# Fitting a helical minibinder to YtxC

An oily protein surface with charges around its edge poses an awkward chemical problem. Nonpolar side chains must fit closely enough to displace water, while any polar group buried with them needs a new partner. The site considered here, on the sporulation protein YtxC from *Clostridium perfringens*, is such a surface.

Target sequence, possibly a single domain: NEFIKLLKYFVDIQDCKLEEVNIIVRRNGSYEVKDSKGLDIFKDFINEITDIAEEGIINIEDIIISGLITNAPKKIKIYNEEYCINKEFIQTIKSVFGERVETHSSYNNILKK

Starting binder, 63 residues: SELIKEELERVMRMFEELMELQAEAKEDGEDDEDLEKKVRNMRFQVALELLRLMRLERREQLQ

All structures and binding changes here are computational predictions, unconfirmed by measurement.

The binder's second helix makes most of the starting contacts, with help from its first. Every change is made in the binder, and each variant is built on and compared with the best design so far, called the reference.

## 1. Leu48→Tyr/Leu50→Ile

Q: Would the binder bind better or worse after Leu48→Tyr/Leu50→Ile, both in its second helix?

A: Better, by prediction, and this variant becomes the reference. Like the leucine, Tyr48 packs against target Ile49 and Asp62, but it trades Ile58 for Ile63 and hydrogen bonds to the target's Ile57 backbone. Ile50 reaches beyond target Leu7 to Phe3 and Leu6. Either the added hydrogen bonding or the broader packing could be responsible.

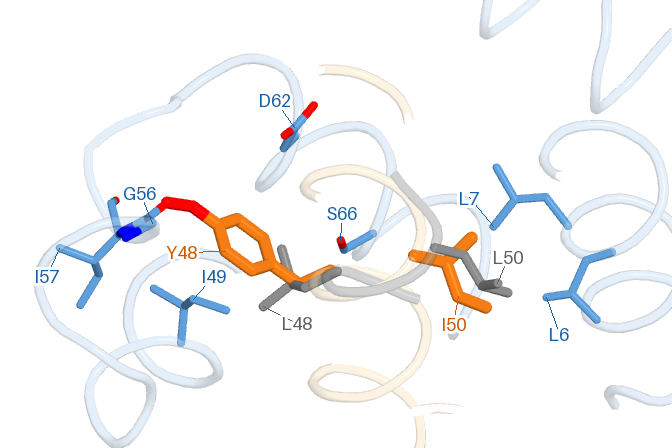
Leu48→Tyr/Leu50→Ile near target Leu6, Leu7, Ile49 and Ile57, with old side chains gray, new ones orange and target residues blue. Throughout, dashed lines are the polar contacts of just the one model drawn; the text goes by what most predictions agree on, which may be fewer bonds.

## 2. Phe44→Tyr/Tyr48→Met

Q: Does Phe44→Tyr/Tyr48→Met help or harm binding?

A: It harms predicted binding. Tyr44, also in the second helix, lacks the phenylalanine's contacts with target Phe45 and Ile63. Met48 loses Ile63 too, along with the tyrosine's hydrogen bonds. A hydroxyl may be unwelcome at one position and missed at the other, though the pair cannot be separated here.

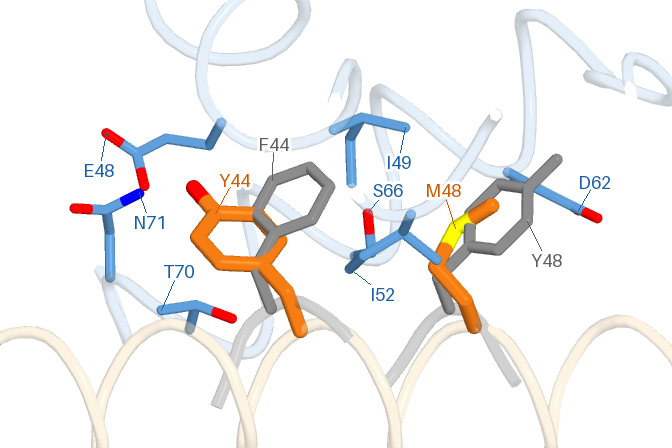
Phe44→Tyr/Tyr48→Met beside target Glu48, Ile49, Asp62 and Ser66.

## 3. Arg40→Asp

Q: Is the Arg40→Asp variant a poorer binder than the reference?

A: No, it is predicted to be equivalent, and the reference stays. Reversing this charge in the second helix replaces a salt bridge to target Glu48 with one to Lys17. With either charge available nearby, one pairing seems to compensate for the other.

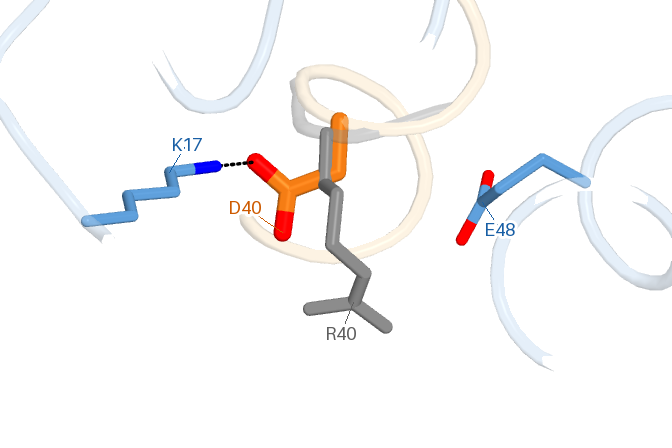
Arg40→Asp with target Lys17 and Glu48.

## 4. Arg43→Thr

Q: Does Arg43→Thr, in the second helix, enhance binding?

A: Yes, modelled binding improves, making this the new reference. The arginine hydrogen bonds to target Gln14 but puts its positive charge close to Lys17. Threonine gives up Gln14 and still packs against Phe10 and Thr70. Relieving the repulsion while keeping that packing probably outweighs the lost bond.

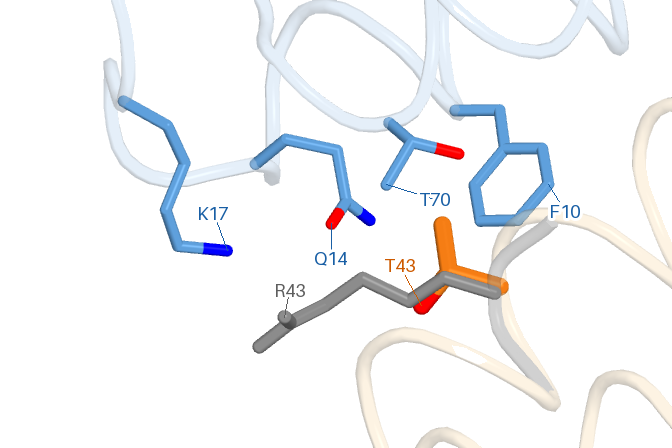
Arg43→Thr among target Phe10, Gln14, Lys17 and Thr70.

## 5. Arg40→Asp/Thr43→Ile

Q: What happens to binding if we go with Arg40→Asp/Thr43→Ile?

A: It is expected to weaken, so Arg40 and Thr43 stay. Asp40 again swaps target Glu48 for Lys17, adding a hydrogen bond to Gln14. Ile43 leaves target Phe10 and Thr70 for Gln14, and binder Ala47 also loses Phe10. Since Asp40 alone makes little difference on the earlier reference, isoleucine is the likelier cause.

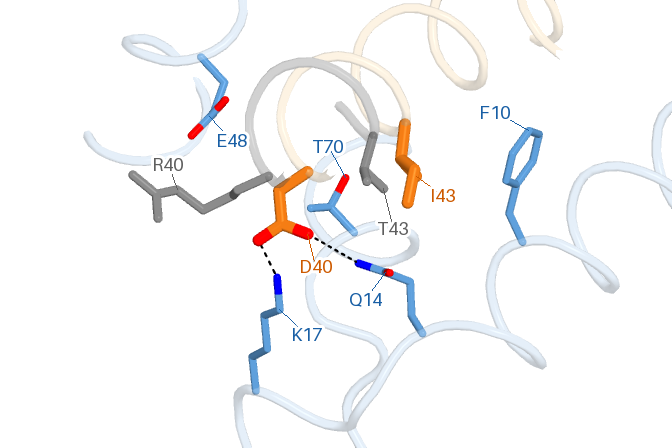
Arg40→Asp/Thr43→Ile near target Phe10, Gln14, Lys17 and Glu48.

## 6. Arg40→Asn/Leu51→Arg

Q: Would swapping the reference for Arg40→Asn/Leu51→Arg improve our hit?

A: No, the prediction is a setback. Asn40 replaces the salt bridge to target Glu48 with a hydrogen bond to Lys17. Further along the helix, Arg51 pairs with target Asp62 and Glu88 but loses the leucine's contact with Leu7, while binder Arg58 loses its own bridge to Glu88. The new charge may simply compete with a neighbour at the expense of nonpolar packing.

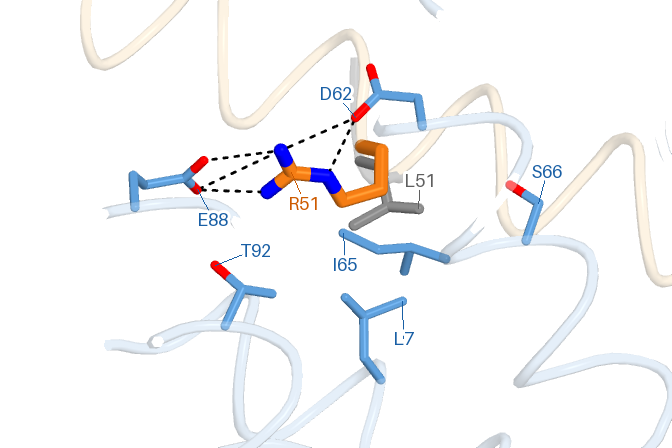
Leu51→Arg near target Leu7, Asp62, Ile65 and Glu88.

## 7. Thr43→Ile

Q: Is binding better or worse after Thr43→Ile alone?

A: Worse, according to the prediction. Isoleucine keeps target Thr70 and picks up Gln14, but both it and binder Ala47 lose Phe10. Binder Met12 and Glu57 also come away from target Leu6 and Phe3. Isoleucine branches like threonine but is larger and nonpolar, which may unsettle how the helices sit.

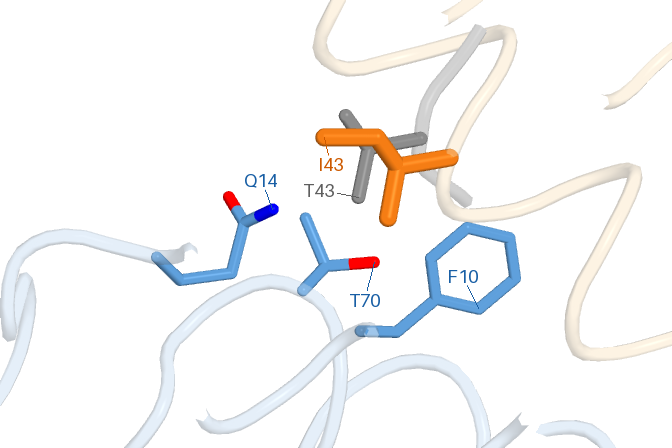
Thr43→Ile beside target Phe10, Gln14 and Thr70.

## 8. Asn41→Lys

Q: Put plainly, does Asn41→Lys help or harm binding?

A: Neither, as modelled, so Asn41 stays. This second-helix position exchanges a hydrogen bond to target Glu48 for a salt bridge to Asp51. Water competes for such polar partners, which may explain why the exchange brings no clear gain.

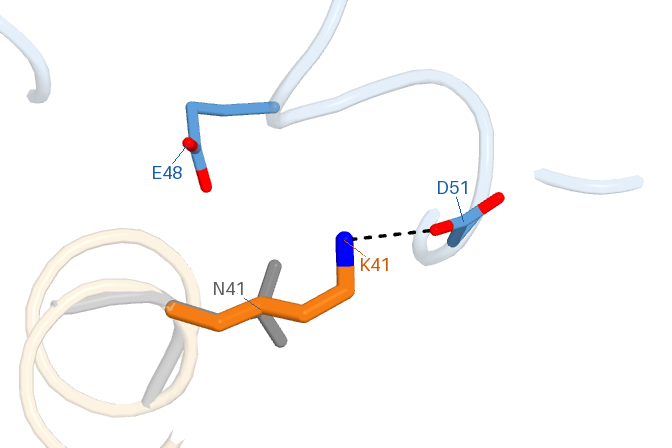
Asn41→Lys with target Glu48 and Asp51.

## 9. Gln45→Ile

Q: Does Gln45→Ile make a poorer binder than the reference?

A: No, computed binding is comparable, and Gln45 is kept. Both side chains rest against target Ile52 from the second helix. Binder Phe44 and Leu51 gain contacts with target Ser66, but neither these nor the oilier side chain brings an evident benefit.

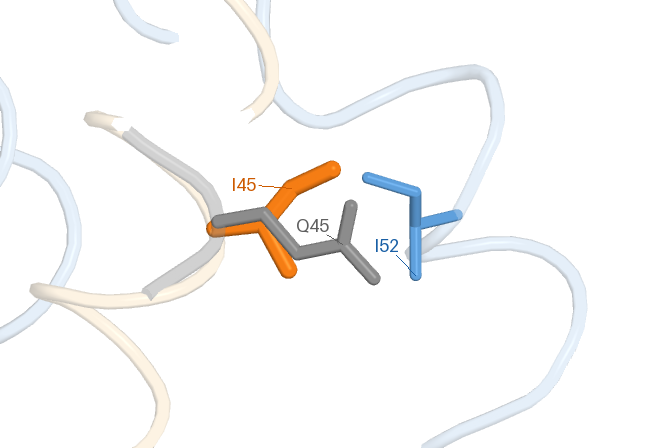
Gln45→Ile against target Ile52.

## 10. Ala47→Ile

Q: Does the Ala47→Ile variant enhance binding?

A: No, it greatly reduces predicted binding. Both residues touch target Phe10, Ser66 and Ile69, in the middle of the interface. With isoleucine, however, binder Met12, Met19 and Thr43 lose target Leu6, Ile13 and Thr70, respectively. Alanine's methyl group probably fills the available space, so extra bulk props the surfaces apart.

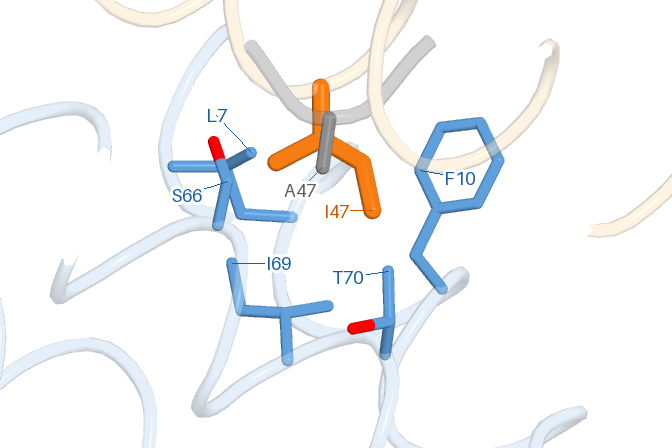
Ala47→Ile among target Phe10, Ser66 and Ile69.

## 11. Arg10→Lys/Ile50→Val

Q: What happens to binding with Arg10→Lys/Ile50→Val?

A: It gets weaker in the prediction. Neither arginine nor lysine at position 10, in the first helix, holds a lasting target contact. Val50 still meets target Leu6 and Leu7, but binder Met12 loses Leu6. The shorter valine may fill this oily patch less well, although an indirect effect of Lys10 remains possible.

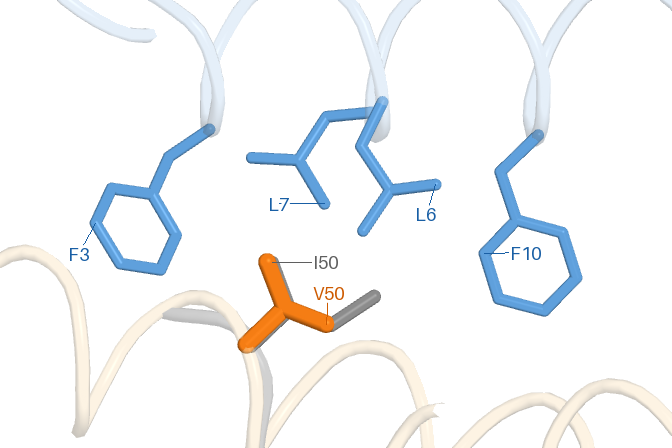
Ile50→Val near target Phe3, Leu6, Leu7 and Phe10.

## 12. Lys37→Arg

Q: Would adopting Lys37→Arg improve our hit?

A: No, it is predicted to be a lateral move, and Lys37 stays. The change preserves a positive charge in the second helix, and neither side chain engages the target consistently.

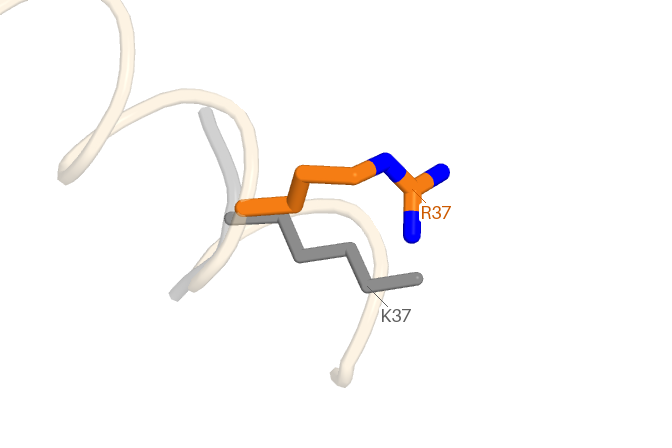
Lys37→Arg, with no target residue close enough to draw.

## 13. Thr43→Ile/Val46→Ile

Q: Would the binder fare better or worse with Thr43→Ile/Val46→Ile?

A: Worse, the modelling suggests. One helical turn from position 43, Ile46 packs on target Phe10 as valine does. Ile43 loses that ring and only grazes Gln14, Ile69 and Thr70, while binder Arg40 loses its salt bridge. Ile43 is unfavorable alone, so this says little about Ile46 except that it offers no rescue.

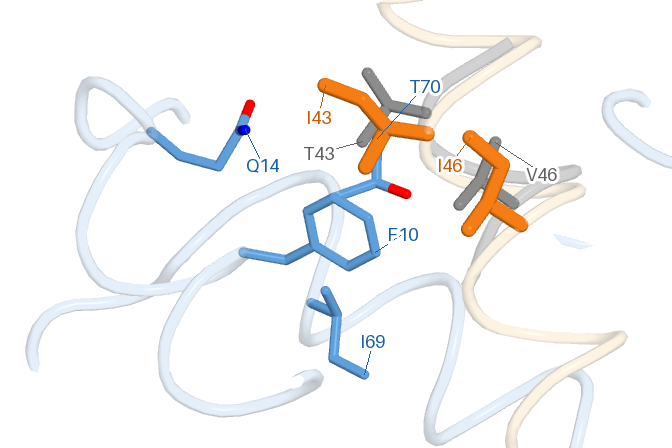
Thr43→Ile/Val46→Ile near target Phe10, Gln14, Ile69 and Thr70.

## 14. Phe44→Ile

Q: Does Phe44→Ile help binding or harm it?

A: It is predicted to harm it. Isoleucine keeps target Glu48 and Ile49 and reaches Ile52, but abandons Phe45, Ile63, Ser66 and Gly67. Binder Tyr48 also loses its backbone hydrogen bond to target Ser66. The flat ring apparently reaches between the target's helices in a way a short, branched chain cannot.

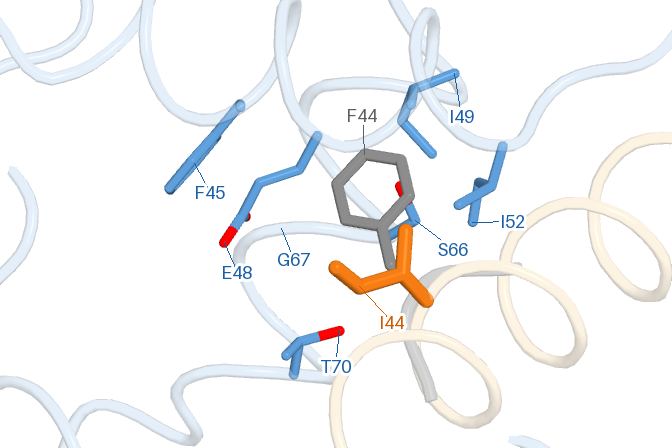
Phe44→Ile among target Phe45, Ile49, Ile52 and Gly67.

## 15. Thr43→Ile/Gln45→Met

Q: Is Thr43→Ile/Gln45→Met a poorer binder than the reference?

A: Yes, far poorer by prediction. Ile43 again shifts to target Gln14, and both it and binder Ala47 lose Phe10. Met45 touches target Ile52 just as glutamine does. The contacts do not explain why this pair fares worse than Ile43 alone.

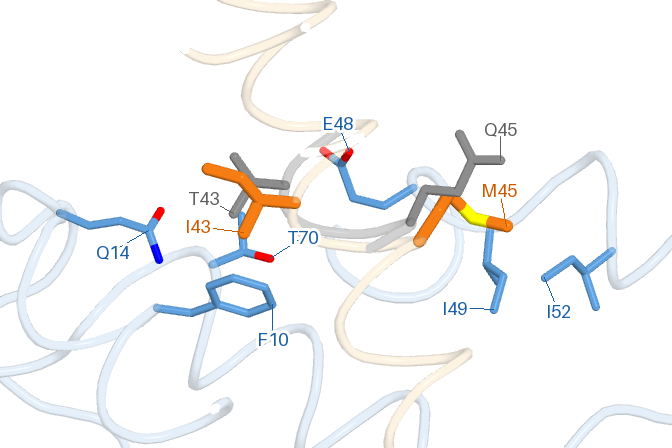
Thr43→Ile/Gln45→Met near target Phe10, Gln14, Ile52 and Thr70.

## 16. Arg40→Lys/Tyr48→Val

Q: Does Arg40→Lys/Tyr48→Val enhance binding?

A: No, it reduces expected binding. Lys40 preserves the salt bridge to target Glu48. Val48 keeps a backbone hydrogen bond to target Ser66 but loses the packing on Ile49, Asp62 and Ile63. Also gone is the tyrosine's hydrogen bond to the target's loop backbone, made at Asn59 in this reference. Valine's short reach is the likelier problem.

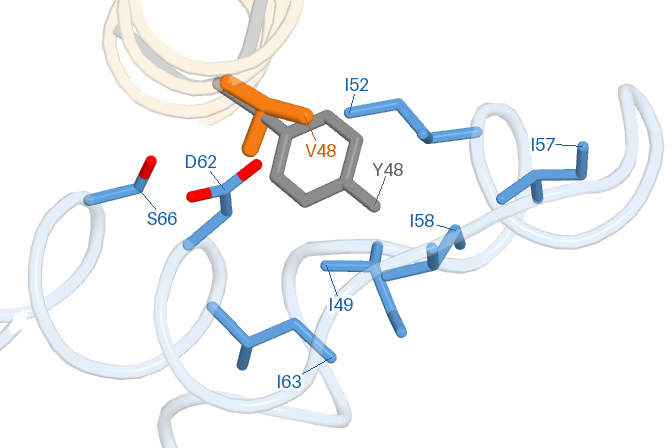
Tyr48→Val near target Ile49, Asp62, Ile63 and Ser66.

## 17. Phe44→Ile/Tyr48→His

Q: What happens to binding if we choose Phe44→Ile/Tyr48→His?

A: Predicted binding becomes much weaker. Ile44 gives up the same packing as before. His48 retains only target Ile49, losing Asp62, Ile63 and the tyrosine's hydrogen bonds. The drop exceeds that of Ile44 alone, suggesting that histidine's smaller, more polar ring is a poor substitute.

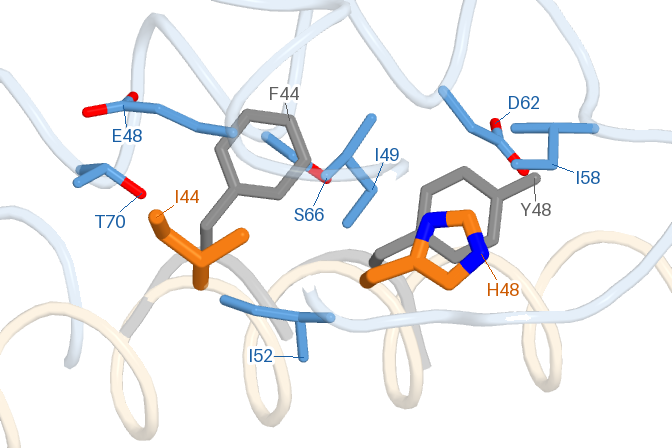
Phe44→Ile/Tyr48→His beside target Ile49, Ile52, Asp62 and Ser66.

## 18. Leu8→Val

Q: Would switching to Leu8→Val improve our hit?

A: No, the computed result is about level, and Leu8 stays. From the first helix, leucine just brushes target Phe3, whereas valine packs against it. This peripheral contact seems to matter little.

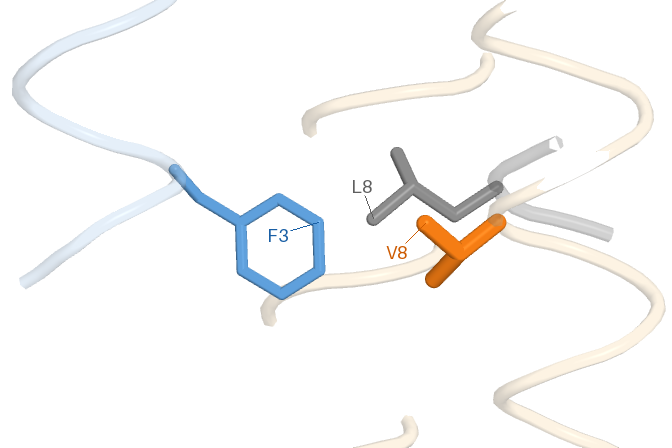
Leu8→Val next to target Phe3.

## The resulting design

The best design overall is variant 4, carrying Arg43→Thr/Leu48→Tyr/Leu50→Ile. It is predicted to bind far better than the starting binder, with a confidently modelled interface.

Final sequence: SELIKEELERVMRMFEELMELQAEAKEDGEDDEDLEKKVRNMTFQVAYEILRLMRLERREQLQ

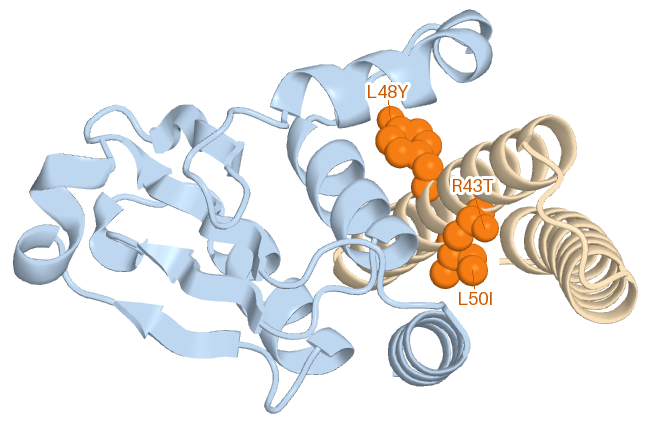
The final complex, with the target pale blue, the binder pale orange and side chains that differ from the start as orange spheres.

## What YtxC wants from a binder

The predictions favor large aromatic side chains at binder positions 44 and 48: phenylalanine reaching target Phe45, Ile63 and Gly67, and tyrosine packing on Ile49 and Asp62 while hydrogen bonding to the loop backbone. Near target Phe10 they favor small residues, threonine at 43 and alanine at 47. Ile50 and Leu51 supply nonpolar cover around target Leu6, Leu7 and Ile65, although the evidence for them, as for Tyr48, comes from paired changes.

Around this core, binder Phe15, Leu18 and Val46 rest on target Phe10, and Arg55 and Arg58 pair with target Asp62 and Glu88. Binder positions 8, 37, 40, 41 and 45 tolerate the single changes tried, and exchanging polar partners at the rim brings no predicted gain.

The predictions argue against extra bulk at binder position 47, isoleucine or arginine at 43, replacing either aromatic anchor, and probably a charge at 51 that displaces nonpolar packing.